# Side-chain replacements in a nanobody against DsrE

The target was the bacterial sulfur reduction protein DsrE.

Target sequence: MVKVQEPVKESFVILCASGFDHVARAKSALMFAALAAAAEYHTVVYCIQQGVDIMVRGAIQEYEKEHPSKPSLSQRLKEALDEGVEILCCSQTMENKGLTEEDLIEGARVSGAMTLIDITVDAKGVLCF

Starting nanobody: EVQLVESGGGLVQAGESLRLSCAASGSIVEKHIVGWYRQPPGKQREGVAAITASGETAYAESVKGRFAISKANAKNTVYLQMNSLRPEDTAVYYCKVGIEGRDYWGQGTQVTVSS

Modelled complex:
Amino acid sequence: MVKVQEPVKESFVILCASGFDHVARAKSALMFAALAAAAEYHTVVYCIQQGVDIMVRGAIQEYEKEHPSKPSLSQRLKEALDEGVEILCCSQTMENKGLTEEDLIEGARVSGAMTLIDITVDAKGVLCF
Amino acid sequence: EVQLVESGGGLVQAGESLRLSCAASGSIVEKHIVGWYRQPPGKQREGVAAITASGETAYAESVKGRFAISKANAKNTVYLQMNSLRPEDTAVYYCKVGIEGRDYWGQGTQVTVSS
């Protein structure tokens, strides 16, 4: 009897603490997340600290008005979202900054700190930026 | 609508070269990451190479130094130059693009490398 084998994607986690304070690091976080997803990992970017700032609606666009660059942070984010990268923002960071989920871009969600621990325990790889 | 068509596969001897093409619809290649993947006989599909919209490239270790991904935005086409082919490179090769969280795959092109 032939059993149908369920497809299982292994997971990959990007912890991103960098935002407009270290734009080159934030760009790298999003690029490697997109590449991990393209390599067929279920890929999560978990944002803490300044990494949450880049997920606020309109924030990248406002930053880029005064800081044009190539490749842009908006291009990196678009590539990550196009590849199906899941974006989570730390609830404690959100509270500290007075933000709610309504302030975030479409495609980003609020998540608690225990989620980060759980997903990194199960991940095949973890990168921090 | 998203359309991807691979071409350039065939039967070659070990050590020879092939160049695959992935012709895409619209402005896909200019705006999105496009990747090459392969499925060897009886094995799971695996990533081979990817190129970002800005032109950055990434490769699987098994092909690094032998394969080169490139693109021509004006032709909306991504290429995979495969040099020093080995029997273990035998597979169906697919191109793929991710758009808004969805994967779009071509139909694939067979590459067979005989010893």

The site was mostly helical. One stretch of the target offered nonpolar M31, A34, L35, A38 and A39, followed by E40. Another carried Q75, R76, K78 and the acidic E79, D82 and E83, with P71 in a nearby loop.

All structures and binding outcomes here were predicted by computer, and none was measured experimentally. Numbering is sequential along each chain and follows no antibody scheme. Each variant was built on the working design, the best one up to that point.

## K96Y

Binder K96, in CDR3, formed a salt bridge with target E83. The predicted change in binding for K96Y was a large decrease, and the starting design was kept. The variant could not be placed reliably on the target. Tyrosine removed a positive charge and added a bulky ring, either of which could have disrupted the fit around E83.

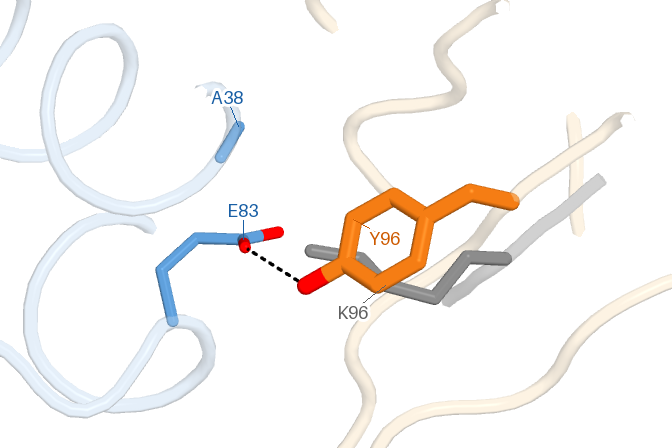
K96Y beside target A38 and E83, with the old side chain gray, the new one orange and target residues blue. Here and below, any dashes link polar atoms that lie close in one sampled model; the text follows the consensus of the predictions, so the two can differ.

## H32L+I33L+G98A

In CDR1, binder H32 hydrogen-bonded to target D82, and I33 lay against target A34, E79 and E83. In CDR3, the G98 backbone bonded to target E83. The replacements improved predicted affinity, and this variant became the working design.

L32 only grazed target K78 and D82, L33 rested against target A34 and E83, and A98 also met E83. Backbone bonds from binder I99 to target D82 and from binder G101 to target L81 disappeared, as did a close approach between binder D103 and target E83. Better packing and less charge repulsion may have outweighed the lost hydrogen bonds, though no replacement could be credited alone.

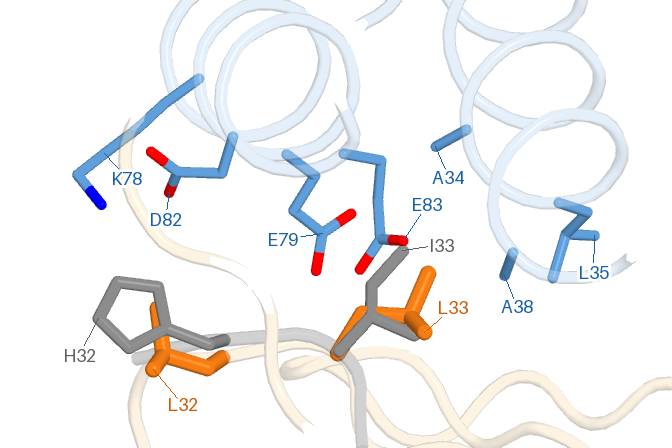
I33L and H32L with target A34, L35, A38, K78, E79, D82 and E83.

## L33A

Binder L33 sat against target A34 and E83. With L33A, the nanobody was predicted to be a far poorer binder than the working design, so leucine stayed. No dependable binding geometry emerged. Alanine was probably too short to bridge the two helical stretches.

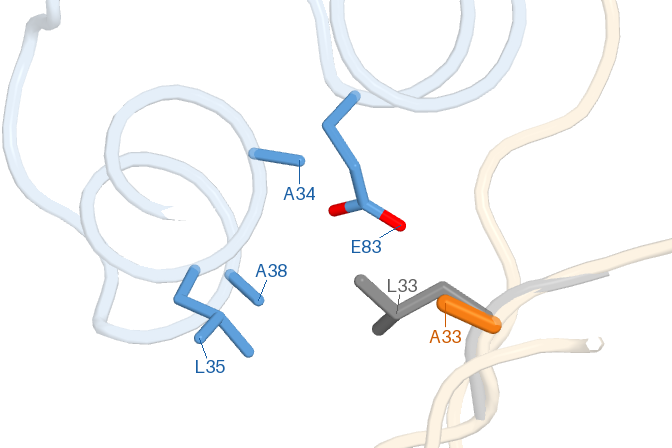
L33A overlaid on the earlier design's pose, with target A34, L35, A38 and E83.

## K96R+I99L+E100K+G101V

Binder K96 paired with target E83. Further along CDR3, I99 brushed target D82, while E100 and G101 bonded to it through their backbones. With these replacements, the modelled hold on the target loosened, and they were dropped.

R96 kept the salt bridge, and K100 and V101 kept the backbone bonds. V101 also reached target G84, while L99 lightly touched target K78 and D82. These largely preserved contacts did not explain the decline.

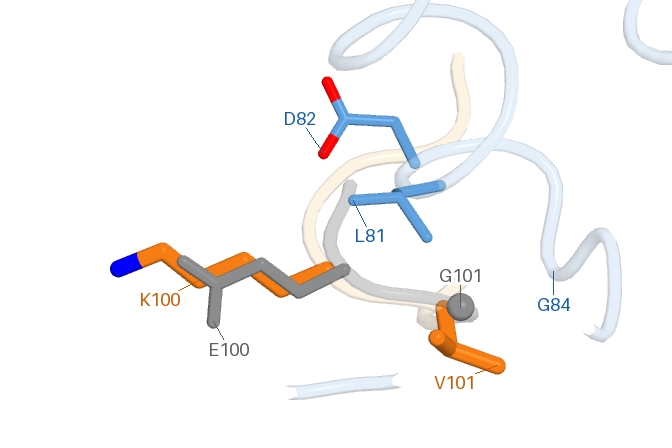
G101V and E100K with target L81, D82 and G84.

## T52I+E56Q+G101P

In CDR2, binder T52 skimmed target L35, R76 and E79, while E56 leaned on target M31 and formed a salt bridge with R76. Binder G101 shared a backbone bond with target D82. Computed binding fell sharply, and the working design stood.

The variant had no trustworthy placement. Glutamine lacked the charge for the salt bridge, proline lacked a backbone NH, and isoleucine was larger than threonine. Any of these could have contributed.

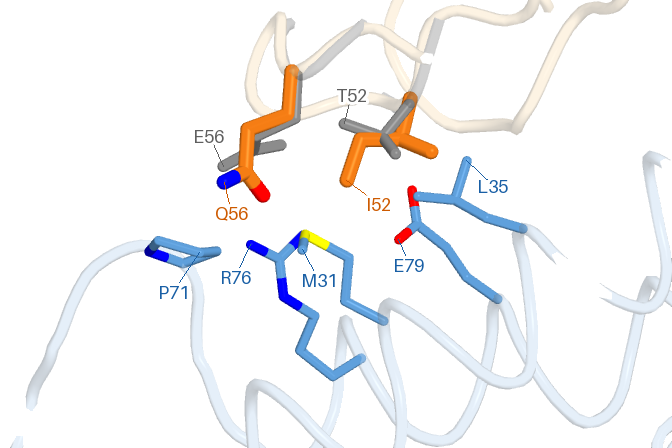
T52I and E56Q overlaid on the earlier design's pose, with target M31, L35, P71, R76 and E79.

## T52H

Binder T52 made only glancing contact with target L35, R76 and E79. T52H greatly weakened predicted affinity and was discarded. The bound arrangement was uncertain, but the result suggested that threonine occupied a space poorly suited to an imidazole ring.

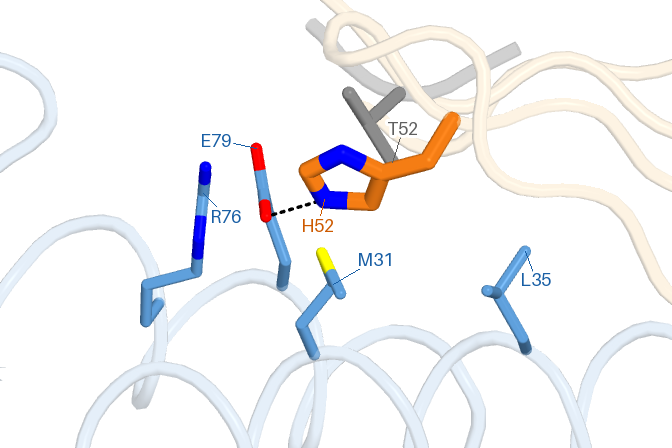
T52H with target M31, L35, R76 and E79.

## S54Y+A58V+I99H+E100H

In CDR2, binder S54 hydrogen-bonded to target R76, and A58 rested on target L35. Binder I99 grazed target D82, to which the E100 backbone bonded. The variant was predicted to bind more poorly than the working design and was set aside.

Y54 exchanged the hydrogen bond for contact with target P71 and Q75, and H99 bonded to target K78. V58 and H100 preserved their predecessors' contacts, but binder G101 lost its backbone bond to target D82. That loss or the added bulk in CDR2 may have been responsible.

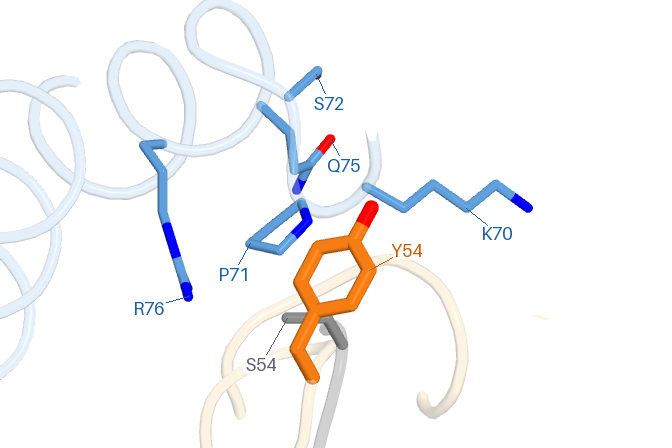
S54Y with target K70, P71, S72, Q75 and R76.

## L33R+A98K+G101S

Binder L33 contacted target A34 and E83, binder A98 also met E83, and G101 bonded to the backbone of target D82. With these replacements, the predicted hold loosened greatly, and none was kept.

No reliable complex was obtained. Although the site was acidic, long cationic side chains probably fitted badly where nonpolar ones had nestled. Their effects could not be separated from that of G101S.

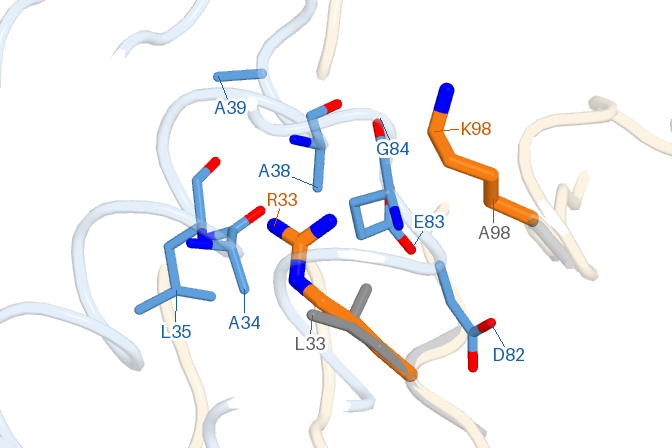
L33R and A98K overlaid on the earlier design's pose, with target A34, L35, A38, D82 and E83.

## A53S

Binder A53, in CDR2, hydrogen-bonded to target E79 through its backbone. The predicted change in binding for A53S was an increase, and serine entered the working design.

S53 retained that bond and added side-chain hydrogen bonds to target Q75 and E79. The backbone of binder L33 also gained a bond to E79. A small hydroxyl apparently satisfied nearby polar groups without crowding them.

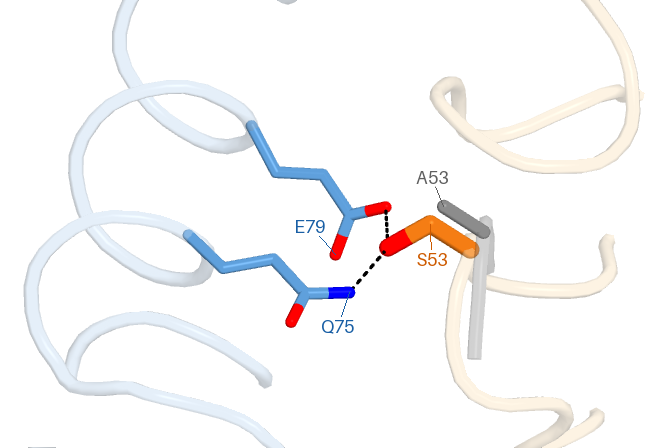
A53S with target Q75 and E79.

## T52D

Binder T52 now rested against target L35. T52D weakened expected affinity by a wide margin, so threonine remained. The variant's position on the target was unresolved. A carboxylate would plausibly be unwelcome beside nonpolar L35 and acidic E79 of the target. Together with the histidine result, this suggested limits on both size and charge.

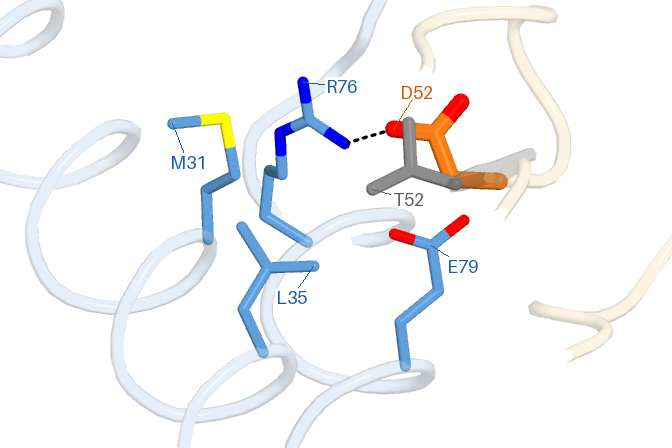
T52D with target M31, L35, R76 and E79.

## L32W+L33Y+A50N+A98T

Binder L32 skimmed target K78, E79 and D82. L33 lay against target A34, A38, E79 and E83, with its backbone bonded to E79. Binder A50, in CDR2, grazed target L35, and A98 met target E83. The variant was predicted to be a much poorer binder than the working design and was dropped.

It had no credible bound geometry. All four side chains had grown, so crowding was a plausible cause, though its location remained unknown.

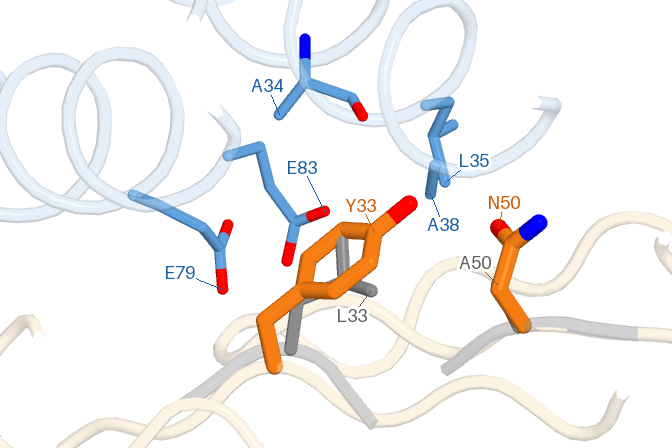
L33Y and A50N overlaid on the earlier design's pose, with target A34, L35, A38, E79 and E83.

## S54R+E56P+G101A

Binder S54 touched target P71 and hydrogen-bonded to R76. Binder E56 contacted target M31 and paired with R76, while G101 bonded to the backbone of target D82. With these replacements, the computed hold slackened severely, and the working design was retained.

New contacts could not be assigned with confidence. Removing the acidic partner of target R76 while adding an arginine nearby may have turned attraction into repulsion, and proline may have distorted CDR2.

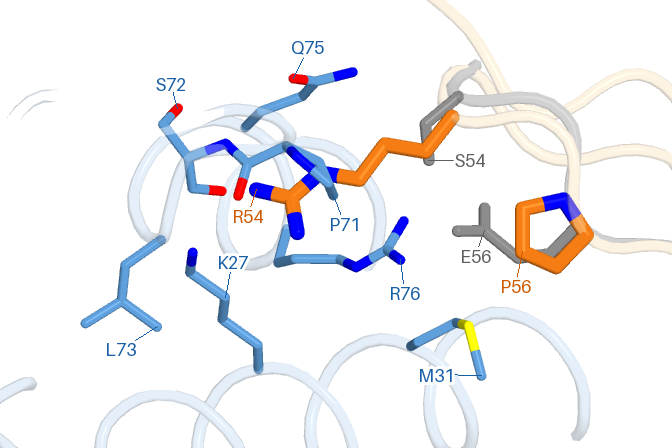
S54R and E56P overlaid on the earlier design's pose, with target M31, P71, Q75 and R76.

## S54A

Binder S54 lay against target P71 and hydrogen-bonded to target R76. Predicted binding increased with S54A, which was carried forward.

A54 kept the P71 contact and gave up the hydrogen bond, so the contacts alone did not explain the gain. Perhaps that bond had not repaid the cost of stripping water from the hydroxyl, and a methyl group better suited the proline ring.

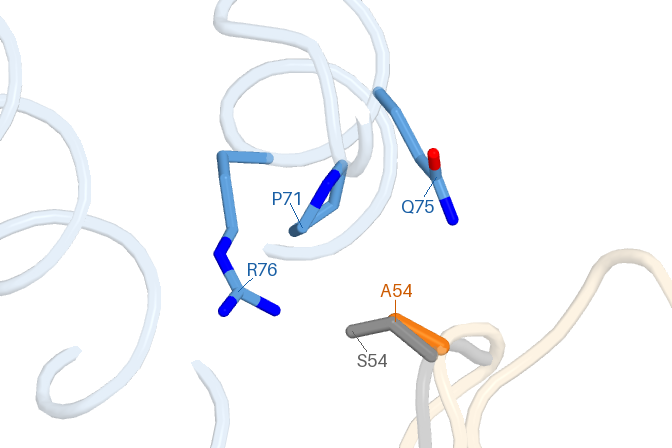
S54A with target P71, Q75 and R76.

## L33R

Binder L33 nestled among target A34, A38, E79 and E83, with a backbone bond to E79. L33R sharply weakened modelled affinity and was not adopted. No convincing placement was found. Arginine alone was enough to cause a large loss, suggesting that nonpolar fit mattered more here than pairing with the neighbouring acids.

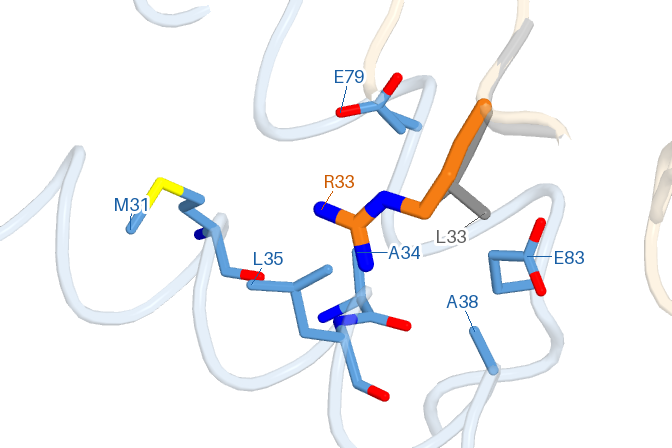
L33R overlaid on the earlier design's pose, with target A34, L35, A38, E79 and E83.

## A50Y+I99H+G101A+R102K

Binder A50 only brushed target L35. In CDR3, I99 and R102 grazed target D82, and G101 bonded to its backbone. The variant was predicted to be a better binder than the working design and replaced it.

Y50 spread across target L35, A38 and A39, and H99 hydrogen-bonded to target D82. A101 kept the backbone bond, while K102 remained peripheral. Covering the nonpolar patch and adding a polar bond could both have helped, but neither was tested alone.

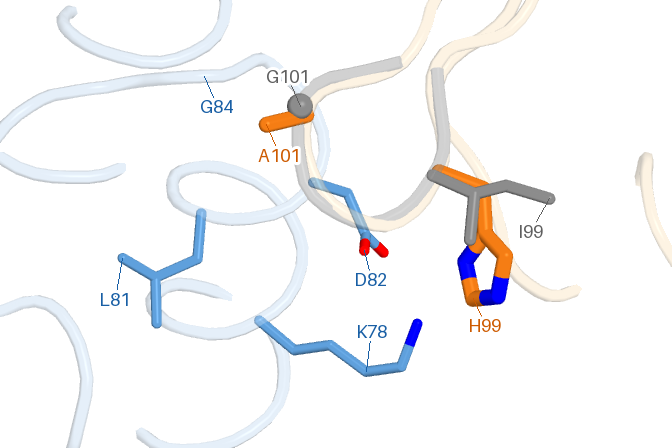
G101A and I99H with target K78, L81, D82 and G84.

## L32H+Y50F+S53N+A54I

Binder L32 lightly touched target K78, E79 and D82, and Y50 covered target L35, A38 and A39. Binder S53 bonded to target Q75 and E79, and A54 met target P71. With these replacements, the predicted hold loosened greatly, and they were discarded.

H32 rested against target D82 and I54 against target P71. F50 retained only target A38, and N53 kept only the backbone bond to target E79. Binder L33 also lost its packing against target A34 and E83, as did binder A58 against target L35. Such scattered losses suggested a shifted interface, with no single replacement identifiable as the cause.

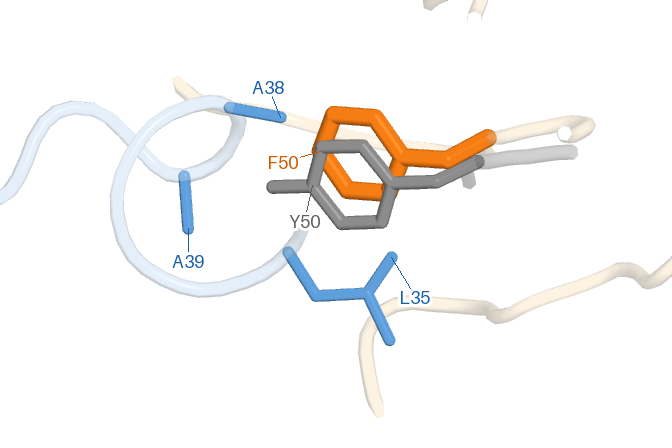
Y50F with target L35, A38 and A39.

## The resulting design

The best design overall carried H32L+I33L+A50Y+A53S+S54A+G98A+I99H+G101A+R102K. It was predicted to bind far better than the starting nanobody, with a confidently modelled interface.

Final sequence: EVQLVESGGGLVQAGESLRLSCAASGSIVEKLLVGWYRQPPGKQREGVAYITSAGETAYAESVKGRFAISKANAKNTVYLQMNSLRPEDTAVYYCKVAHEAKDYWGQGTQVTVSS

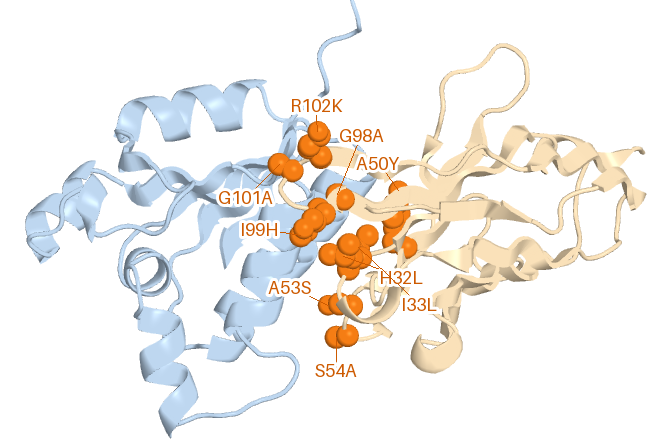
The whole final complex, with the target pale blue, the binder pale orange and side chains that differ from the start as orange spheres.

## What DsrE wanted from a binder

The predictions favored a medium-sized aliphatic residue at binder position 33, bridging the helical stretches. In CDR2 they favored threonine at 52, serine at 53 to bond with target Q75 and E79, and alanine at 54 against target P71. Binder Y50 on the nonpolar patch, A98 against target E83 and H99 bonded to target D82 were supported only as parts of combinations.

The favored designs also kept salt bridges from binder R45, E56 and K96 to target E40, R76 and E83, respectively. Framework Y37 held target A38 and E40, binder A58 met target L35, and the CDR3 backbone at 100 and 101 bonded to target D82.

The predictions argued against alanine or arginine at binder position 33, histidine or aspartate at 52, and tyrosine at 96. Less directly, they disfavored combinations that removed E56, introduced loop prolines or enlarged positions 54 and 98. Despite the acidic site, added positive charge brought no predicted gain, and the favored side chains were those that fitted the space while preserving the existing salt bridges.